Substitutions in a nanobody against a death-on-curing family toxin

The target was a type II toxin-antitoxin system toxin of the death-on-curing family, from an Alphaproteobacteria bacterium. The binder was a nanobody of 119 residues. Every structure and every binding outcome below was computed, not measured at the bench. Both chains are numbered sequentially as shown.

Target: MAAEPHWVTQDEAVAFNRAVVGASGEQHELVDAKALQNALAHPWNVWVYFMDRDIAVLAARLYTSIAASKAFAAGNKRTAFRTAAAFIERNGCRLDLPPEPGQPVDRLLGYFDGKLSQTGVVDWFRLWMIPCGS

Starting binder: QVKLQESGGGLVQPGGSLRLSCASSVPIFSDYIMGWYRQAPGKQRELVAGITSEGFTRYADSVKGRFTISRDDAKNTVFLQMNSLTTEDTAVYYCNAKRFLSDDSTDYWGQGTQVTVSS

The predicted pose of the binder on its target:
């Protein structure tokens, strides 16, 4: 069995939503807890079923699954990103983005307009990731 | 084990061009990001350019429009075309291959090639 990644919990994802919508003045509300639970299970299923422990692959699945889940009343994409970033950090890496990450983030958001595939999201994370402890 | 060997460095005048090459001892796998880093004396090593197996690229702001990263997978080689060089580009340039696994995130580095921009 491949080494198990360190997962982000449902409670942590909810806290991330509270933080990101609070900063924008939007209201925090988990409207579909089962949708969130299912979204968090997708990268776990990738690890278990495909024996895939590539952190970029798992982070990308986490991102796209949460962002599409409609689990929160607001901030699903921002929560998805913060959750994916936290997952990367607890697995020994970090994202190396500029302080105002405009154009890089705009390319990632192209996933939702059909301009970036799931494989393209994986490559986006690979491109911007750096190891913390290697 | 991945072994990387840089070539193409040297002395060049401001405004000149150089092309760096990085040969890999094994096929460059789809789960690697290939890149060029540089380190000037007294400074931290910094990313210059990166390229994924599907051809997505990233550049440091200081080199955008002047440098181009490319790869030739048939030759297991990554290139950095460096145009309009300035003295600020003087550094040792390193080729790098990264992959990110849950318990096996590793970097592979070449030994570096010196680029000196001086009149």
């Amino acid at each position: 069995m491949a080494a198990e990644p360190h997962w982000v919990t449902q409670d942590e994802a909810v806290a991330f939503n509270r933080a990101v919508v609070g900063a924008s003045g939007e209201q925090h509300e988990l409207v579909d807890a089962k949708a969130l639970q299912n979204a968090l299970a997708h990268p776990w299923n990738v690890w278990v079923y495909f024996m895939d422990r590539d952190i970029a692959v798992l982070a990308a699945r986490l991102y796209t699954s949460i962002a599409a889940s409609k689990a929160f009343a607001a901030g699903n994409k921002r929560t998805a990103f913060r959750t994916a970033a936290a997952f990367i950090e607890r697995n020994g890496c970090r994202l190396d983005l500029p302080p105002e990450p405009g154009q890089p983030v705009d390319r990632l958001l192209g996933y939702f307009d059909g301009k970036l595939s799931q494989t393209g999201v994986v490559d986006w994370f690979r491109l911007w990731m750096i190891p913390c402890g290697s | 084990q991945v072994k990387l060997q840089e070539s193409g460095g040297g002395l060049v005048q401001p405004g000149g061009s150089l092309r760096l090459s990085c040969a890999s001892s094994v096929p460059i796998f789809s789960d690697y990001i290939m890149g060029w880093y540089r380190q000037a004396p007294g400074k931290q090593r910094e990313l210059v350019a990166g390229i994924t197996s599907e051809g997505f690229t990233r550049y440091a702001d200081s080199v955008k429009g002047r440098f181009t990263i490319s790869r030739d997978d048939a030759k297991n080689t990554v290139f950095l075309q460096m145009n309009s060089l300035t003295t600020e580009d003087t550094a040792v340039y390193y080729c790098n291959a990264k992959r990110f696994l849950s318990d096996d995130s590793t970097d592979y580095w070449g030994q570096g090639t010196q680029v000196t921009v001086s009149s």

In the starting model, the nanobody's CDR2 lay against target helix residues R107, G120, D123 and L127 and the nearby loop residue L116. Binder F56 packed on R107, L116, G120 and D123. Binder T52 hydrogen-bonded to D123, and binder R58 formed a salt bridge with target D96 while also reaching the backbone of L127. Binder E54 packed on T119 and D123, although its negative charge sat close to that of D123. In CDR1, I33 packed on target L127, and D31 lay near the like-charged D54. CDR3 reached elsewhere: S102 and D103 met target A3 and R53, and F100 packed near the target's C-terminal end.

Mutant 1. What F56->S did to binding, by prediction, was strengthen it, and this became the best design so far. The old phenylalanine had packed broadly on target R107, L116, G120 and D123; S56 instead made a hydrogen bond to R107. The binder also shifted. E54 gained hydrogen bonds to R107 and S117, while I33 lost its packing on L127, T52 lost its bond to D123, and D31 moved away from D54. A small polar side chain probably suited this spot beside a charged arginine, though the shift clouds how much was due to S56 itself.

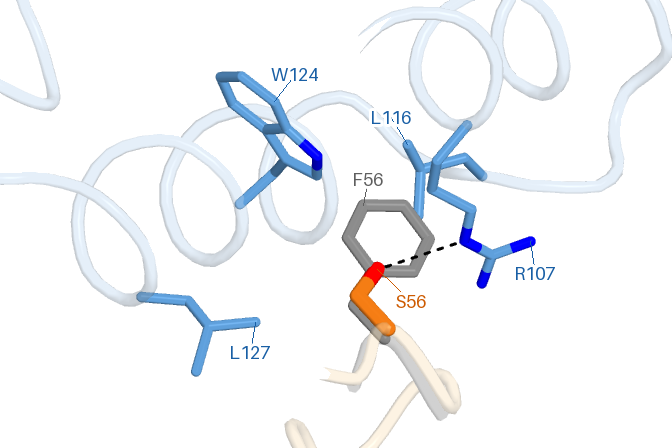
F56->S on the binder, with the old side chain in gray, the new one in orange, and target residues R107, L116, W124 and L127 in blue. Here and below, any dashes link polar atoms that lie close in one sampled model; a bond that most other predictions lack is treated as absent in the text.

Mutant 2. It was the triple substitution S53->N, T57->M and R58->N whose predicted consequences came next: binding worsened greatly, so the best design so far stood. S53 had only grazed target D123, and T57 had touched L127 and W128 lightly. R58 had done far more, with its salt bridge to D96, a hydrogen bond to the backbone of L127 and packing on W128. The model found no reliable placement for the new side chains. Asparagine carries no charge and could not have kept the salt bridge, a likely part of the loss, but the three changes were not separated.

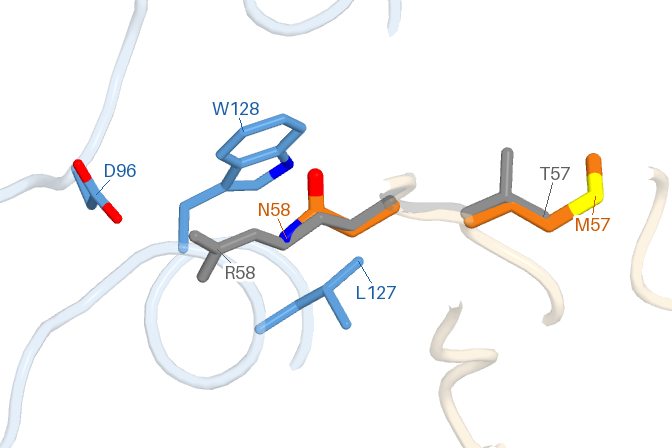
R58->N and T57->M on the binder, near target residues D96, L127 and W128.

Mutant 3. The engagement of the E54->K, S56->T and R58->F variant with the target was predicted to fade badly, far below the best design so far. Before the change, E54 bonded to R107 and S117, S56 bonded to R107, and R58 held D96. Afterwards the modelled complex was too uncertain to read contacts from. Lysine reversed the charge at 54 close to the target's positive R107, which may have hurt; the loss of arginine at 58 is an equally open explanation.

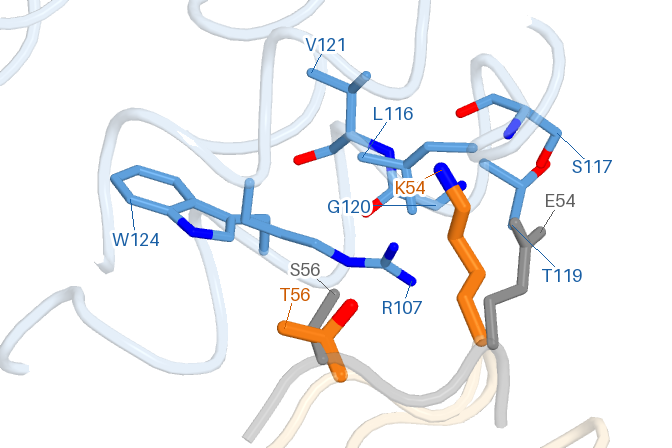
E54->K and S56->T on the binder, near target residues R107, L116, S117, T119, G120, V121 and W124.

Mutant 4. Swapping in S102->R left the binder, by prediction, a stronger binder of the target than the best design so far, and it was carried forward. After the earlier shift, S102 had no lasting contact with the target. R102 brushed F50 and M51. Meanwhile E54, over in CDR2, added packing on G120 and a hydrogen bond to its backbone. Arginine's longer side chain probably let it reach a surface that serine could not, but the contacts do not show how this was linked to the gain at E54.

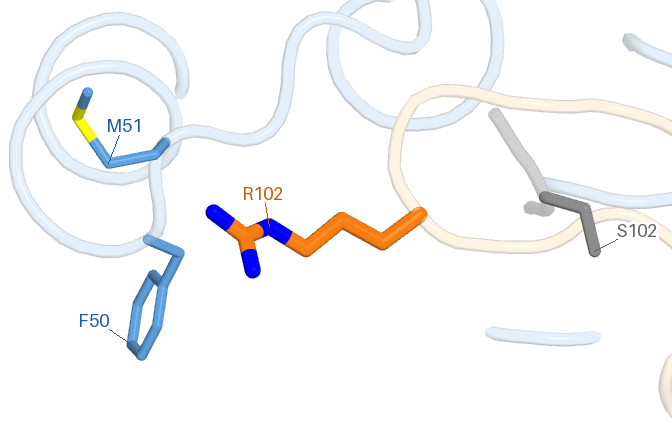
S102->R on the binder, near target residues F50 and M51.

Mutant 5. Scored S53->G. Predicted verdict: a large loss against the best design so far. S53 had made only slight contact with target D123, and with G53 the model lost its confidence in how the two proteins fit. So small a contact does not account for so large a drop. Glycine is more flexible than serine, and a looser CDR2 is one possible reason.

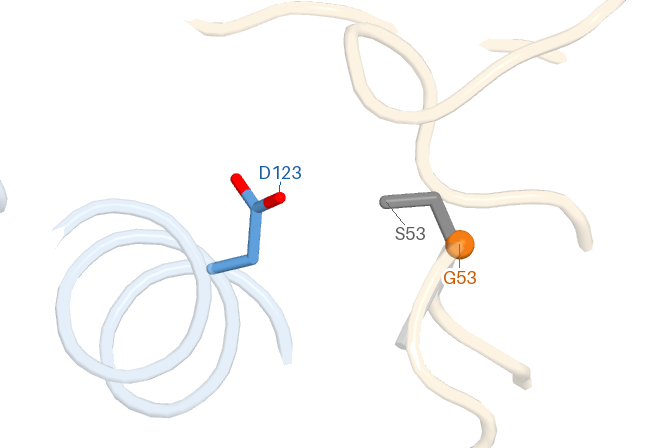
S53->G on the binder, near target residue D123.

Mutant 6. Once S30->K, I51->V and R102->F were introduced, the binder became a much weaker one in the predictions than the best design so far. Residue 30 touched nothing on the target before or after, and residue 51 kept the same light contact with L127. The visible change was in CDR3, where R102 had grazed F50 and M51 and F102 packed on R53 instead. The whole binder shifted too. Trading a charged side chain for a greasy aromatic one may have favored this different placement, but the three substitutions came together.

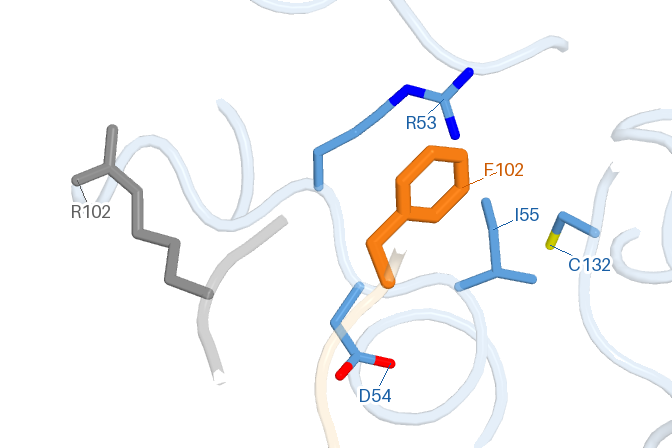
R102->F on the binder, near target residues R53, D54, I55 and C132.

Mutant 7. What I28->D did to predicted binding was weaken it severely, and the best design so far was kept. I28, in CDR1, had no steady contact with the target, and D28 left the complex without a dependable model. The target contacts therefore offer no explanation. Putting a charge in place of a hydrophobic side chain may have disturbed the nanobody's own loop.

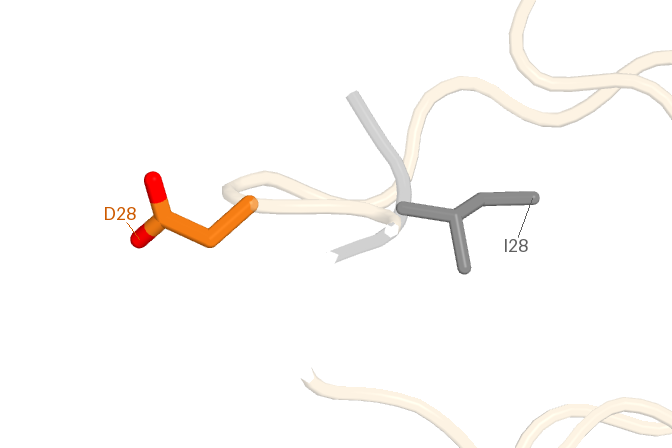
I28->D on the binder, with no target residue close enough to be drawn.

Mutant 8. It was S30->M, I33->T and G50->M whose consequences were modelled next: predicted binding worsened greatly relative to the best design so far. S30 made no contact, I33 packed on target D123 and R126, and G50 lay lightly against L127. None of the replacements could be placed with confidence. Threonine is smaller and more polar than isoleucine, so weaker packing at 33 is plausible, yet the methionines at 30 and 50 cannot be ruled out.

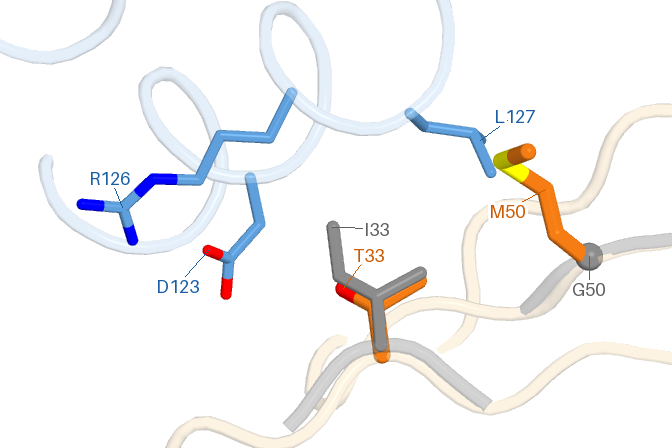
I33->T and G50->M on the binder, near target residues D123, R126 and L127.

Mutant 9. The engagement of the E54->H, G55->D and R58->L variant with the target was predicted to fade drastically beside the best design so far. E54 had bonded to R107, S117 and G120 and packed on L116; G55 had skimmed R107; R58 had paired with D96. The new interface could not be resolved. Leucine cannot form a salt bridge, so losing the link to D96 probably contributed, alongside whatever the changes at 54 and 55 did.

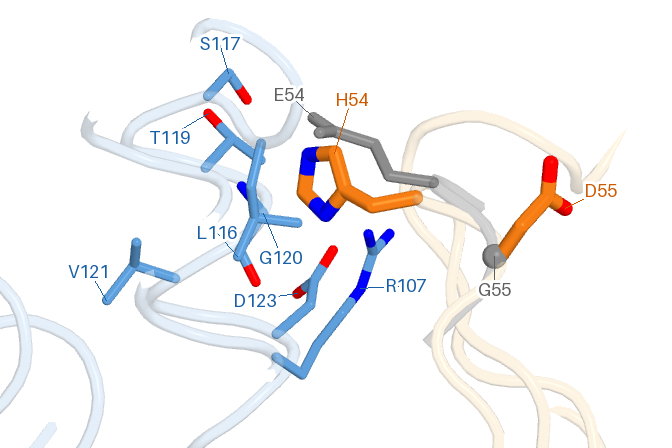
E54->H and G55->D on the binder, near target residues R107, L116, S117, T119, G120, V121 and D123.

Mutant 10. Swapping in E54->G, K98->I and R102->S left a far weaker binder of the target, by prediction, than the best design so far. E54 had held the loop from L116 to S117 and the helix at G120, K98 had touched nothing steadily, and R102 had brushed F50 and M51. No trustworthy pose emerged. Glycine has no side chain with which to bond to S117 or G120, a likely cost. S102 had appeared in an earlier best design, so its return seems an unlikely sole cause.

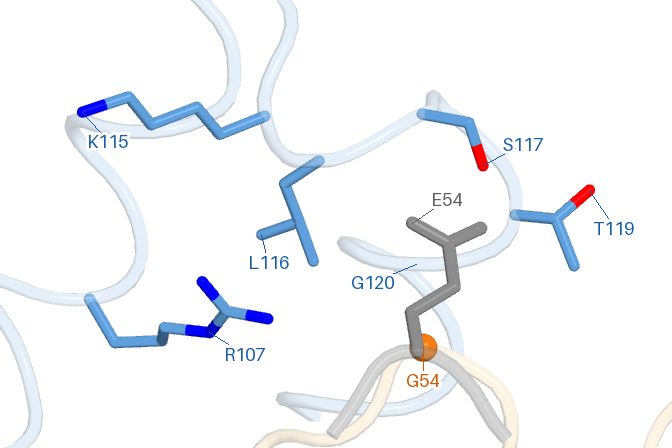
E54->G on the binder, near target residues R107, K115, L116, S117, T119 and G120.

Mutant 11. Scored S53->G, D103->S and D104->G. Predicted verdict: a gain, making this the best design so far. S53 had lightly touched target D123 and D103 had lightly touched R53; both contacts disappeared, and D104 had none to lose. The interface therefore does not explain the result. G53 had fared badly alone in the same background, so its effect evidently depended on the CDR3 changes. Removing two negative charges near a target loop that itself contains D52 and D54 may have helped.

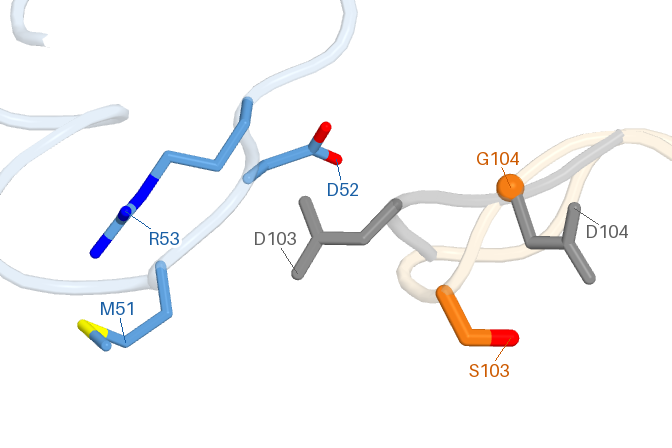
D103->S and D104->G on the binder, near target residues M51, D52 and R53.

Mutant 12. Once S56->Y, G104->D and S105->L were introduced, the binder became a much weaker one, by prediction, than the best design so far. S56 had bonded to target R107, while G104 and S105 had no steady contact. The model gave no firm position for the replacements. Tyrosine is far bulkier than serine and may have crowded the site, though the two CDR3 changes could also have contributed.

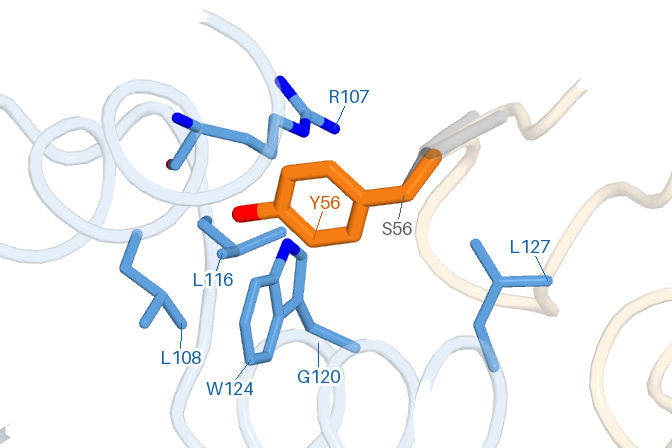
S56->Y on the binder, near target residues R107, L108, L116, G120, W124 and L127.

Mutant 13. What G50->T did to predicted binding was weaken it sharply, leaving the best design so far in place. G50 had rested lightly on target L127, and the model could not say where T50 would sit. The lost contact was minor. Threonine's branched side chain may have strained this part of CDR2, but the contacts do not settle it.

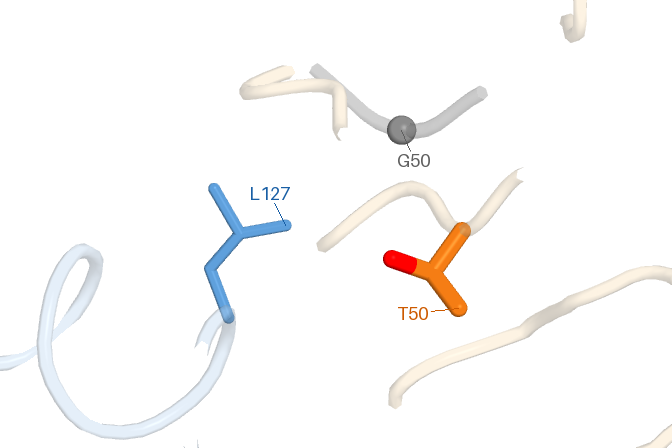
G50->T on the binder, near target residue L127.

Mutant 14. It was I33->Y whose consequences were computed here: predicted binding worsened greatly against the best design so far. I33 had packed on target D123 and R126, and no clear arrangement was found for Y33. Tyrosine is larger than isoleucine and probably did not fit the same space.

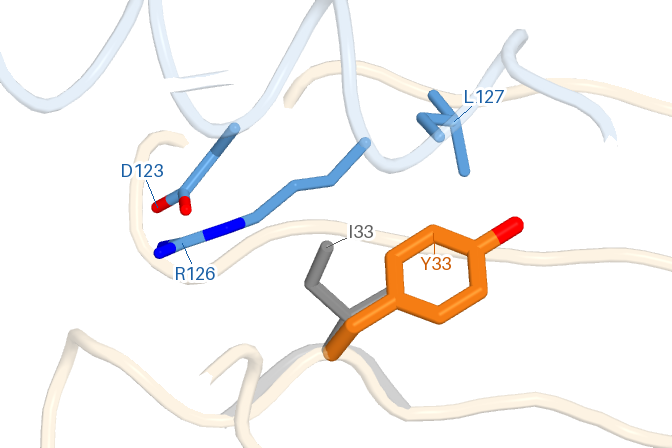
I33->Y on the binder, near target residues D123, R126 and L127.

Mutant 15. The engagement of the Y32->A, G50->K and L101->T variant with the target was predicted to intensify, and it replaced the best design so far. Y32 and L101 had made no steady contact; A32 still made none, and T101 only grazed D54. K50 packed on L127, where G50 had merely touched it, while I33 lost its packing on D123. Lysine's long hydrocarbon chain probably supplied the new packing, but the gain belongs to the three substitutions together.

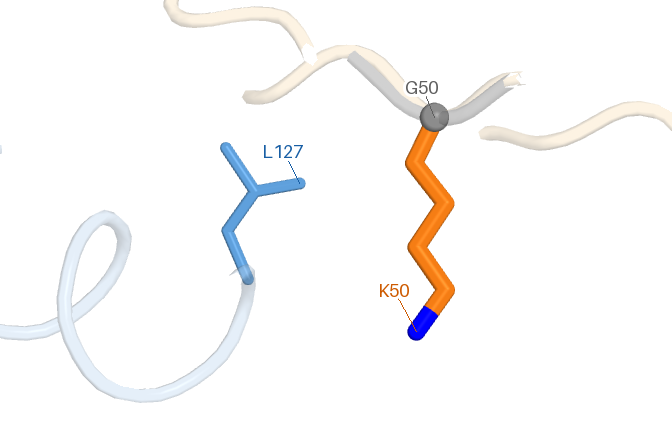
G50->K on the binder, near target residue L127.

Mutant 15 was the overall best, predicted to bind far better than the starting design.

Final binder: QVKLQESGGGLVQPGGSLRLSCASSVPIFSDAIMGWYRQAPGKQRELVAKITGEGSTRYADSVKGRFTISRDDAKNTVFLQMNSLTTEDTAVYYCNAKRFTRSGSTDYWGQGTQVTVSS

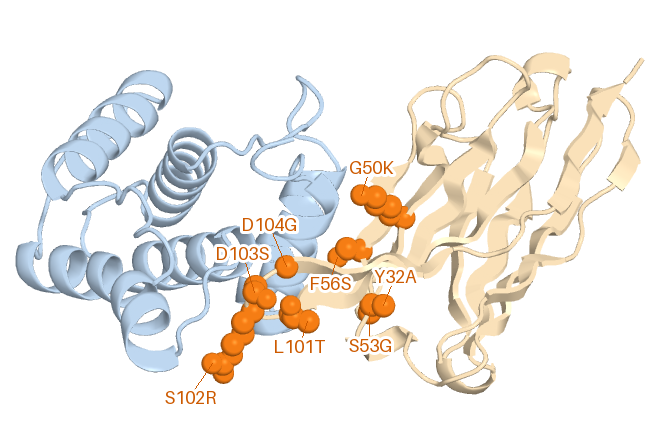
The whole final complex, with the target in pale blue, the binder in pale orange, and side chains that differ from the start as orange spheres.

The predictions favor a binder whose CDR2 carries the interface. Position 54 wants glutamate, which bonded to R107, S117 and G120; lysine, histidine and glycine all appeared in losing combinations. Position 58 wants arginine, for its charge against D96 and its reach to L127 and W128; asparagine, phenylalanine and leucine likewise failed, always in company. Position 56 favors a small serine bonded to R107: phenylalanine was inferior when tested directly, and threonine and tyrosine lost alongside other changes. In CDR1, position 33 favors isoleucine; tyrosine failed alone and threonine in a group. Position 102 favors arginine, which in the final model bonded to the backbone of F50 and packed on D52.

Other positions depend more on context. At 50, lysine succeeded with two partners, threonine failed alone and methionine failed in a group. Glycine at 53 failed alone but was accepted with D103->S and D104->G. It seems wise to avoid a charge at 28, bulk at 56, and the loss of charge at 58.